Substitutions in an antibody Fv directed at Phacoides pectinatus hemoglobin-1

The target is hemoglobin-1 from Phacoides pectinatus: MSLSAAQKDNVKSSWAKASAAWGTAGPEFFMALFDAHDDVFAKFSGLFKGAAKGTVKNTPEMAAQAQSFKGLVSNWVDNLDNAGALEGQCKTFAANHKARGISAGQLEAAFKVLAGFMKSYGGDEGAWTAVAGALMGMIRPNM

The starting Fv, with heavy (HC) and light (LC) chains each numbered sequentially, is: VH: EVQLVESGGGLVQPGGSLRLSCAASGFTISDDLMTWVRQAPGKGLEWVSVIDVRGDTYYADSVKGRFTISRHNSKNTLFLQMNSLRAEDTAVYYCARDIWGIRLDVWGQGTTVTVSS VL: DIQMTQSPSSLSASVGDRVTITCRASQSIFSNLNWYQQKPGKAPKLLIFAASILNTGAPSRFSGSGSGTDFTLTISSLQPEDFATYYCQQSLDATRLTFGQGTKLEIK

Predicted starting complex, target first:
Amino acid sequence: MSLSAAQKDNVKSSWAKASAAWGTAGPEFFMALFDAHDDVFAKFSGLFKGAAKGTVKNTPEMAAQAQSFKGLVSNWVDNLDNAGALEGQCKTFAANHKARGISAGQLEAAFKVLAGFMKSYGGDEGAWTAVAGALMGMIRPNM
Amino acid sequence: EVQLVESGGGLVQPGGSLRLSCAASGFTISDDLMTWVRQAPGKGLEWVSVIDVRGDTYYADSVKGRFTISRHNSKNTLFLQMNSLRAEDTAVYYCARDIWGIRLDVWGQGTTVTVSS
Amino acid sequence: DIQMTQSPSSLSASVGDRVTITCRASQSIFSNLNWYQQKPGKAPKLLIFAASILNTGAPSRFSGSGSGTDFTLTISSLQPEDFATYYCQQSLDATRLTFGQGTKLEIK
Repeated sequence: MSLSAAQKDNVKSSWAKASAAWGTAGPEFFMALFDAHDDVFAKFSGLFKGAAKGTVKNTPEMAAQAQSFKGLVSNWVDNLDNAGALEGQCKTFAANHKARGISAGQLEAAFKVLAGFMKSYGGDEGAWTAVAGALMGMIRPNM
Repeated sequence: EVQLVESGGGLVQPGGSLRLSCAASGFTISDDLMTWVRQAPGKGLEWVSVIDVRGDTYYADSVKGRFTISRHNSKNTLFLQMNSLRAEDTAVYYCARDIWGIRLDVWGQGTTVTVSS
Repeated sequence: DIQMTQSPSSLSASVGDRVTITCRASQSIFSNLNWYQQKPGKAPKLLIFAASILNTGAPSRFSGSGSGTDFTLTISSLQPEDFATYYCQQSLDATRLTFGQGTKLEIK
């Protein structure tokens, strides 16, 4: 993976905007993901205790998931120049999602939705796609 | 109502074996991560083992190689096979449902294991 | 492993007091921190998850705060049923759970 300085700057600046509004943006991101990928929503059945998709947006479980994801993405963005730290973070991320029965393909789908979602915050879809590719290169061997 | 009930605890000599059971009701045990946590007399909580949604297992270093976590989906029951027991394994053993690896939202009442000569 | 250290190990307080209990992680766990309450002879009970989200059914006098390495559980006005031992637990690593050593809250 090779991200240009301009791509890294765009990812950092767009994430700063989204993370500042993540109390609203986070649940909206997950709803966009679930709407795009029914198979991904199905994997969240345990988290939401079997609740219907239309009822999950304003739940404590959604708030927790959104908050956790904010932490992970912030950490990746803060470490775009530190491949060793990214590898360690990706190993833990992979282990957790593997434990939940989530596939590498489902994670790729989530990153693709994120790349599109970040356009509303000034994100370049190509830059976010490049970050996702780099992260998946470290995630997939540990799935 | 979601409920977990442990059983199989007892008195055993060092080097012996026990099998603990955790019967689940109100949910399907294979849909969640399931964990064992123990508490020695007068001590804090210590994680023992977890089995994930795919059936892969993970162990605390203190029990690795001696304990085996498993589940029987048709019985909706989690198990902990404990071999080569030591005095330091004396504890109340709890099973708990682990929602997505994020939180232990339901706990059983515990079953007591005493290892003494 | 991620070490979780609680402070104090015990304290005495009166009904109506405001009580704070702290938990420190050996590395950043972001907001991946749970609090449990355990009464003598009983199983632990989840109070707070994700550092600050009150579990369904937990009394509103309980609150959690913090991120990174330093976390606080607060009881705004202590009630008789709150005398218990409190444990923090990191939820960053789903495959290797770790708990704080506990804080025993006793009646004064």

All structures and effects on binding described here are computational predictions, not measurements.

Round 1 changes HC Asp52 to Glu in CDR-H2 and is predicted to weaken binding greatly. The aspartate rests against target Ala99, whereas the glutamate variant cannot be placed reliably on the target. Since the charge is conserved, the extra methylene may be more than this site accommodates.

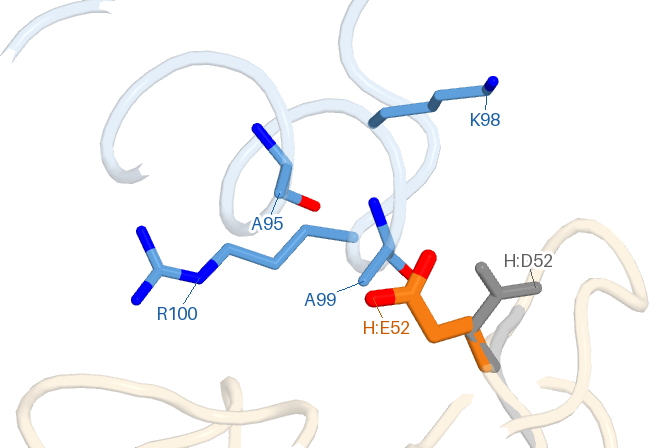
HC Asp52 to Glu is overlaid on the earlier pose, with the old side chain gray, the new one orange and target Ala95, Lys98, Ala99 and Arg100 blue. The close-ups each come from a single predicted structure, whose polar contacts are dashed; the text goes by what most predictions agree on, which may be fewer bonds.

In round 2, HC Asp52 to Arg makes a much poorer predicted binder. Again no dependable binding mode emerges. A long, positive side chain is plausibly unsuited to a site flanked by target Lys98 and Arg100.

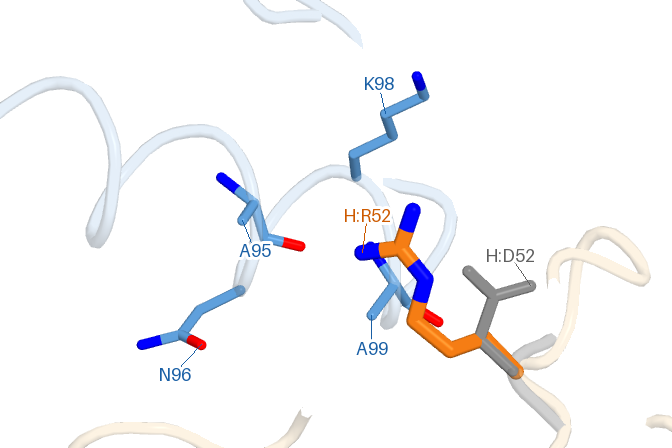
HC Asp52 to Arg is overlaid on the earlier pose near target Asn96, Lys98 and Ala99.

Round 3 takes HC Trp100 to Ala in CDR-H3, and the modelled interaction gets far weaker. The tryptophan lies against target Phe44, Leu47, Gln65 and Arg100 and hydrogen-bonds to the backbone of target Lys43. With alanine the placement becomes uncertain, suggesting that the large ring anchors the Fv.

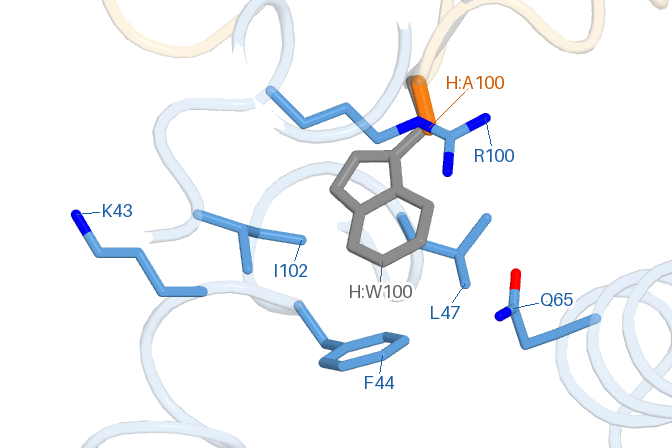
HC Trp100 to Ala is overlaid on the earlier pose among target Phe44, Leu47, Gln65 and Arg100.

Round 4, LC Asp93 to Ile in CDR-L3, is predicted to strengthen binding greatly and gives a new incumbent. The aspartate only grazes target Asn96, and the isoleucine only grazes target Thr92 and Asn96. Elsewhere, HC Leu33 gains contact with target Arg100, while HC Trp100 loses its packing against target Gln65. These small shifts do not explain so large an effect, though removing an unpaired charge may lower the cost of shedding water.

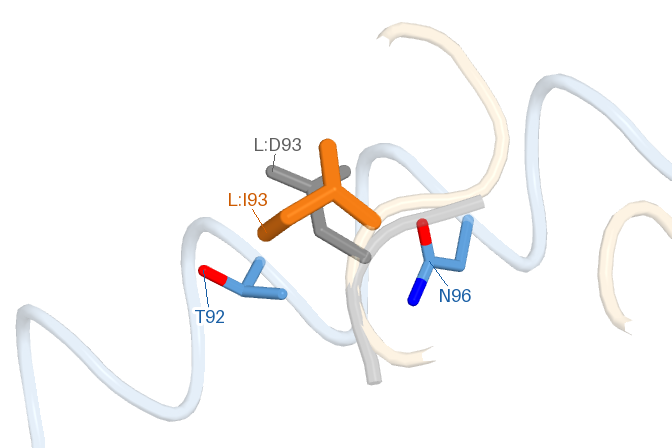
LC Asp93 to Ile is shown beside target Thr92 and Asn96.

In round 5, HC Ile99 to Leu in CDR-H3 is expected to hurt considerably. Isoleucine contacts target Gly46 and Leu47; leucine keeps the former but trades the latter for target Lys49. Both side chains are hydrophobic, so the position of the branch probably governs the fit.

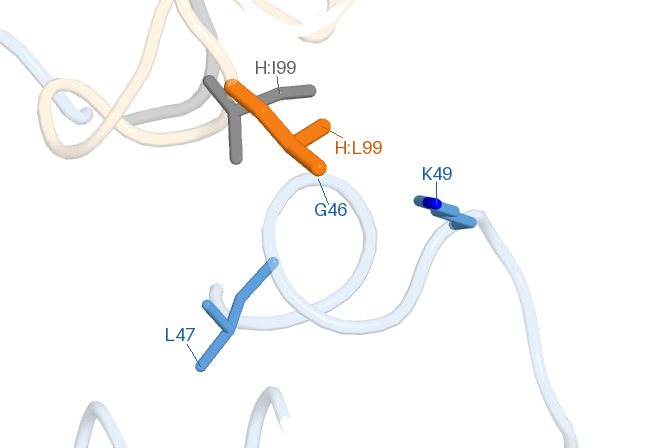
HC Ile99 to Leu is shown with target Gly46, Leu47 and Lys49.

Round 6 changes HC Ile102 to Glu in CDR-H3. The variant is more likely to bind, by the model, and becomes the incumbent. Isoleucine brushes target Leu47 and Arg100, whereas glutamate has no consistent partner here, and HC Trp100 loses its hydrogen bond to target Lys43. The contacts leave the gain unexplained, although a negative charge may suit the neighborhood of target Arg100.

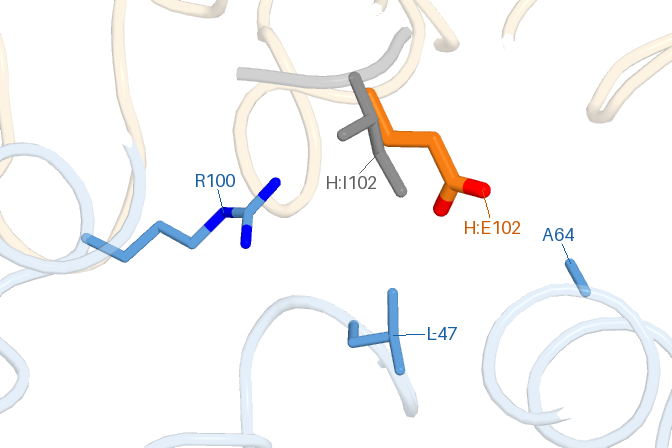
HC Ile102 to Glu appears with target Leu47, Ala64 and Arg100.

With HC Asp52 to Asn in round 7, the modelled interaction gets much weaker. The aspartate's contact with target Ala99 gives way to an ill-defined complex. Asparagine is nearly the same size, which suggests that the carboxylate matters as well as the length.

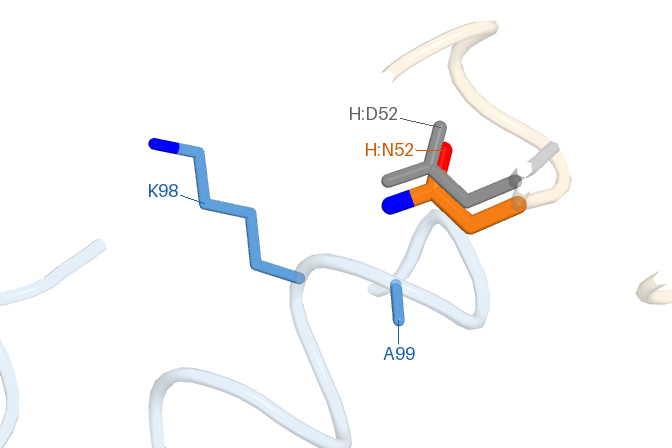
HC Asp52 to Asn is shown near target Lys98 and Ala99.

Round 8 pairs HC Leu33 to Phe in CDR-H1 with LC Ile53 to Phe in CDR-L2. The pair is expected to help and is carried forward. HC Phe33 retains the leucine's contacts with target Ala99 and Arg100, while LC Phe53 covers target Ala63, Ala64 and Gln67, where isoleucine reaches only Ala64. HC Arg54 also gains a hydrogen bond to the backbone of target Lys98. Broader coverage of the helix by a flat ring may contribute, but neither substitution is tested alone.

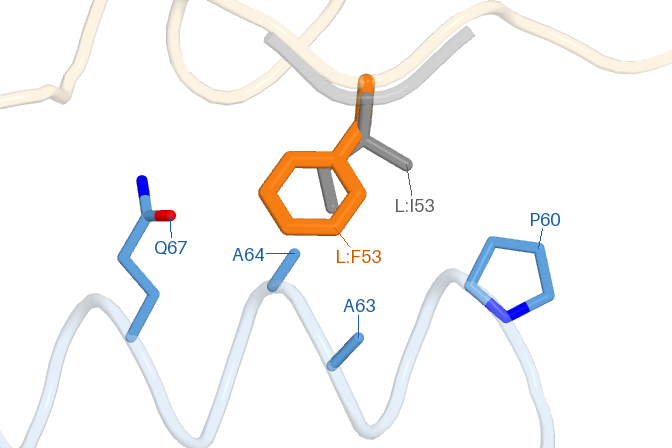
LC Ile53 to Phe is shown with target Pro60, Ala63, Ala64 and Gln67.

Round 9 combines HC Val53 to Tyr in CDR-H2 with HC Trp100 to Gln, giving a far poorer predicted binder. Tyrosine preserves the valine's backbone hydrogen bond with target Ala99. Glutamine still reaches target Leu47 but lacks the tryptophan's packing against target Phe44, Arg100 and Ile102. The salt bridge from HC Asp105 to target Lys49 also disappears. Lost aromatic surface is a plausible cause, although the tyrosine may share responsibility.

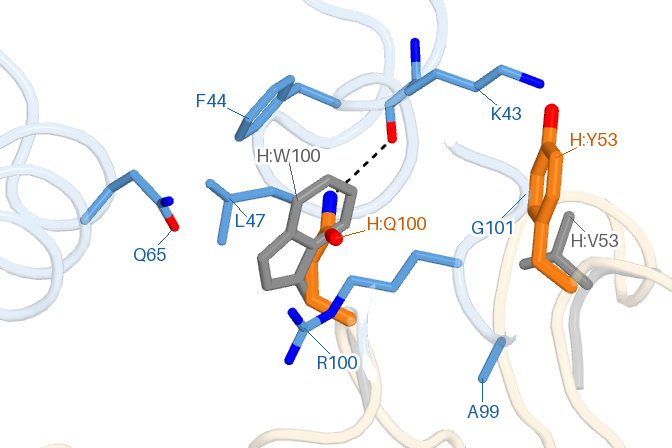
HC Trp100 to Gln and HC Val53 to Tyr appear with target Phe44, Leu47, Ala99 and Arg100.

In round 10, LC Phe49 to Asn in the framework and LC Ala50 to Pro in CDR-L2 are together predicted to weaken binding sharply. The phenylalanine sits against target Pro60 and Ala64, while asparagine makes no lasting contact. Proline, like the alanine before it, only skims target Gln67. HC Trp100 also loses contacts with target Leu47 and Gln65. Uncovering a nonpolar patch and constraining the loop could both be costly.

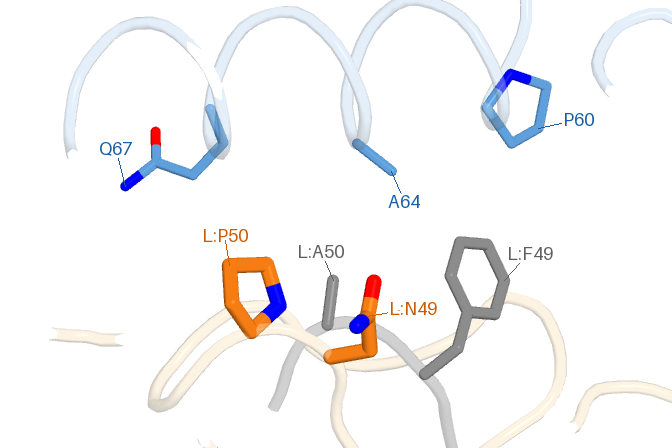
LC Phe49 to Asn and LC Ala50 to Pro are shown near target Pro60, Ala64 and Gln67.

Round 11, HC Val53 to Gly with HC Trp100 to Asn, leaves the Fv much less likely to bind, by the model. Glycine loses the backbone hydrogen bond with target Ala99 and the packing against target Arg100. Of the tryptophan's partners, asparagine retains only target Arg100. The smaller residues probably leave both sites underfilled.

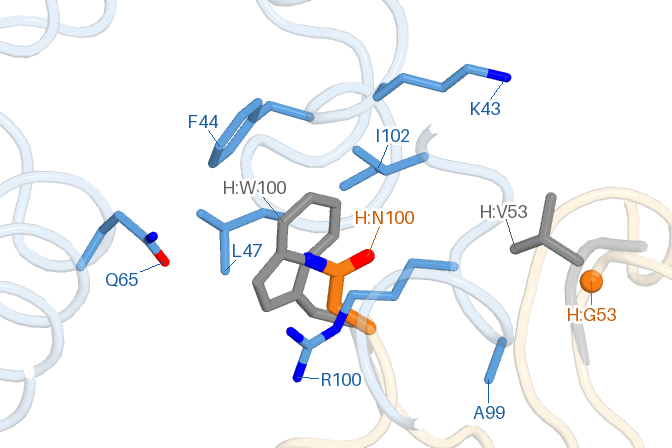
HC Trp100 to Asn and HC Val53 to Gly appear among target Phe44, Leu47, Ala99 and Arg100.

Round 12 returns HC Phe33 to Leu and adds LC Phe30 to Tyr in CDR-L1 and LC Ala94 to Lys in CDR-L3. The modelled interaction gets far weaker. Leucine keeps target Ala99 but loses target Arg100, and tyrosine maintains the contact with target Asn75. Lysine forfeits the alanine's backbone hydrogen bond to target Asn96 and brings a positive charge near target Arg100. Repulsion may contribute, but the effects cannot be separated.

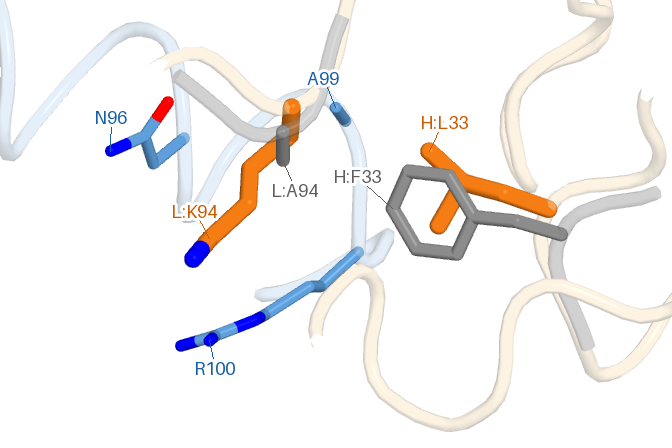
LC Ala94 to Lys and HC Phe33 to Leu are shown with target Asn96, Ala99 and Arg100.

In round 13, HC Asp52 to Ile is expected to hurt badly. Isoleucine still meets target Ala99, but neighboring HC Val53 loses its backbone hydrogen bond with that residue. Taken with the glutamate, arginine and asparagine variants, this suggests that a short, acidic side chain helps position the loop.

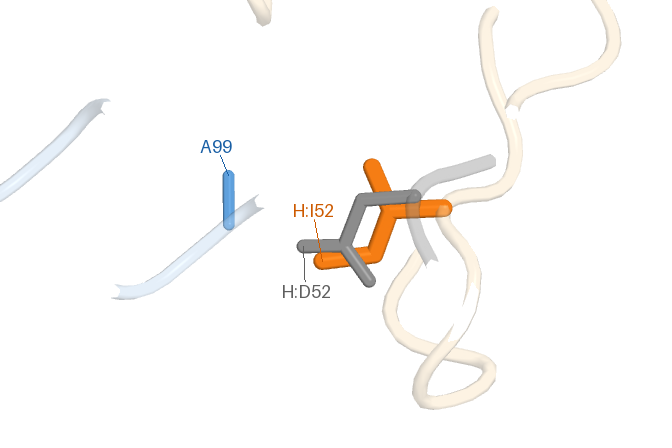
HC Asp52 to Ile is shown beside target Ala99.

Round 14 introduces HC Phe33 to Pro and HC Glu102 to Gly, making a much poorer predicted binder. In the incumbent, the phenylalanine lies against target Ala99 and Arg100, and the glutamate now forms a salt bridge with that arginine. Proline scarcely reaches target Ala99, and glycine has no stable contact. Losing both packing and charge pairing at target Arg100 is a likely explanation.

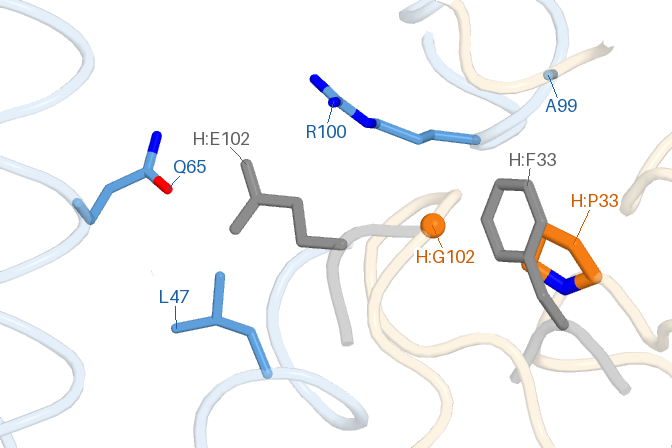
HC Phe33 to Pro and HC Glu102 to Gly appear with target Leu47, Gln65, Ala99 and Arg100.

Round 15 combines LC Phe30 to Asn, LC Ala94 to Lys and LC Thr95 to Glu, and is predicted to weaken binding greatly. Asparagine gives up the contact with target Asn75, lysine again lacks the backbone hydrogen bond to target Asn96, and glutamate loses the threonine's marginal contact with target Ala99. The parallel with round 12 casts suspicion on the lysine without isolating it.

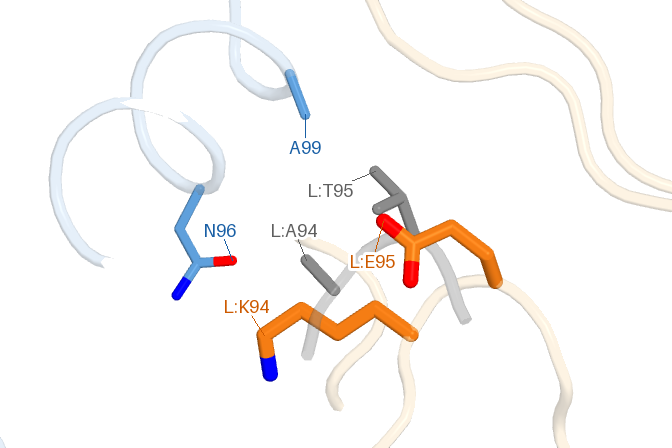
LC Ala94 to Lys and LC Thr95 to Glu are shown near target Asn96 and Ala99.

Round 16 changes HC Trp100 to Phe, LC Phe30 to Leu and LC Ser31 to Thr. The modelled interaction gets stronger, and all three are kept. Phenylalanine packs against target Phe44, Leu47, Gln65 and Arg100 and preserves the backbone hydrogen bond to that arginine. The tryptophan's hydrogen bond to target Gln65 is lost, but HC Glu102 now supplies one. Leucine contacts target Gly71 in place of Asn75, and threonine adds packing to the serine's hydrogen bond with target Gln67. A smaller aromatic ring thus appears sufficient, although no single substitution can be credited.

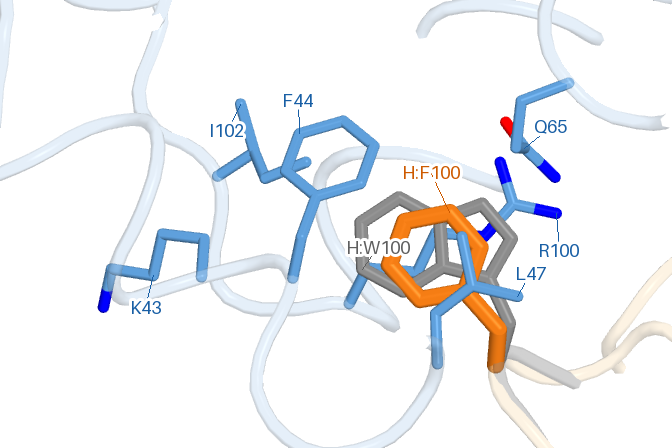
HC Trp100 to Phe is shown among target Phe44, Leu47, Gln65 and Arg100.

The round 16 design is the best overall and a far better predicted binder than the starting Fv. It carries HC Phe33, Phe100 and Glu102 with LC Leu30, Thr31, Phe53 and Ile93: VH: EVQLVESGGGLVQPGGSLRLSCAASGFTISDDFMTWVRQAPGKGLEWVSVIDVRGDTYYADSVKGRFTISRHNSKNTLFLQMNSLRAEDTAVYYCARDIFGERLDVWGQGTTVTVSS VL: DIQMTQSPSSLSASVGDRVTITCRASQSILTNLNWYQQKPGKAPKLLIFAASFLNTGAPSRFSGSGSGTDFTLTISSLQPEDFATYYCQQSLIATRLTFGQGTKLEIK

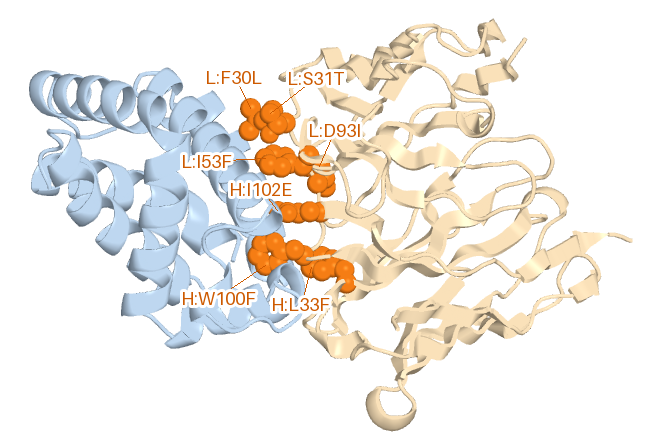
The final complex shows the target in pale blue and the binder in pale orange, with substituted side chains as orange spheres.

The predictions favor an aromatic residue at HC position 100 against target Phe44 and Leu47, with HC Ile99 beside it. Around target Ala99 and Arg100, they favor the short, acidic HC Asp52, the backbone hydrogen bond of HC Val53, a bulky hydrophobic residue at HC position 33 and glutamate at HC position 102. Along the helix bearing target Ala64 and Gln67, the preferred design uses aromatic LC Phe49 and Phe53 and the hydrogen-bonding LC Thr31. Near target Asn96, isoleucine is preferred to aspartate at LC position 93, and the small LC Ala94 retains its backbone hydrogen bond. The predictions argue against replacing HC Asp52, using leucine at HC position 99, or placing small or polar nonaromatic residues at HC position 100. On the less direct evidence of combined substitutions, they also disfavor lysine at LC position 94 and proline at HC position 33 or LC position 50.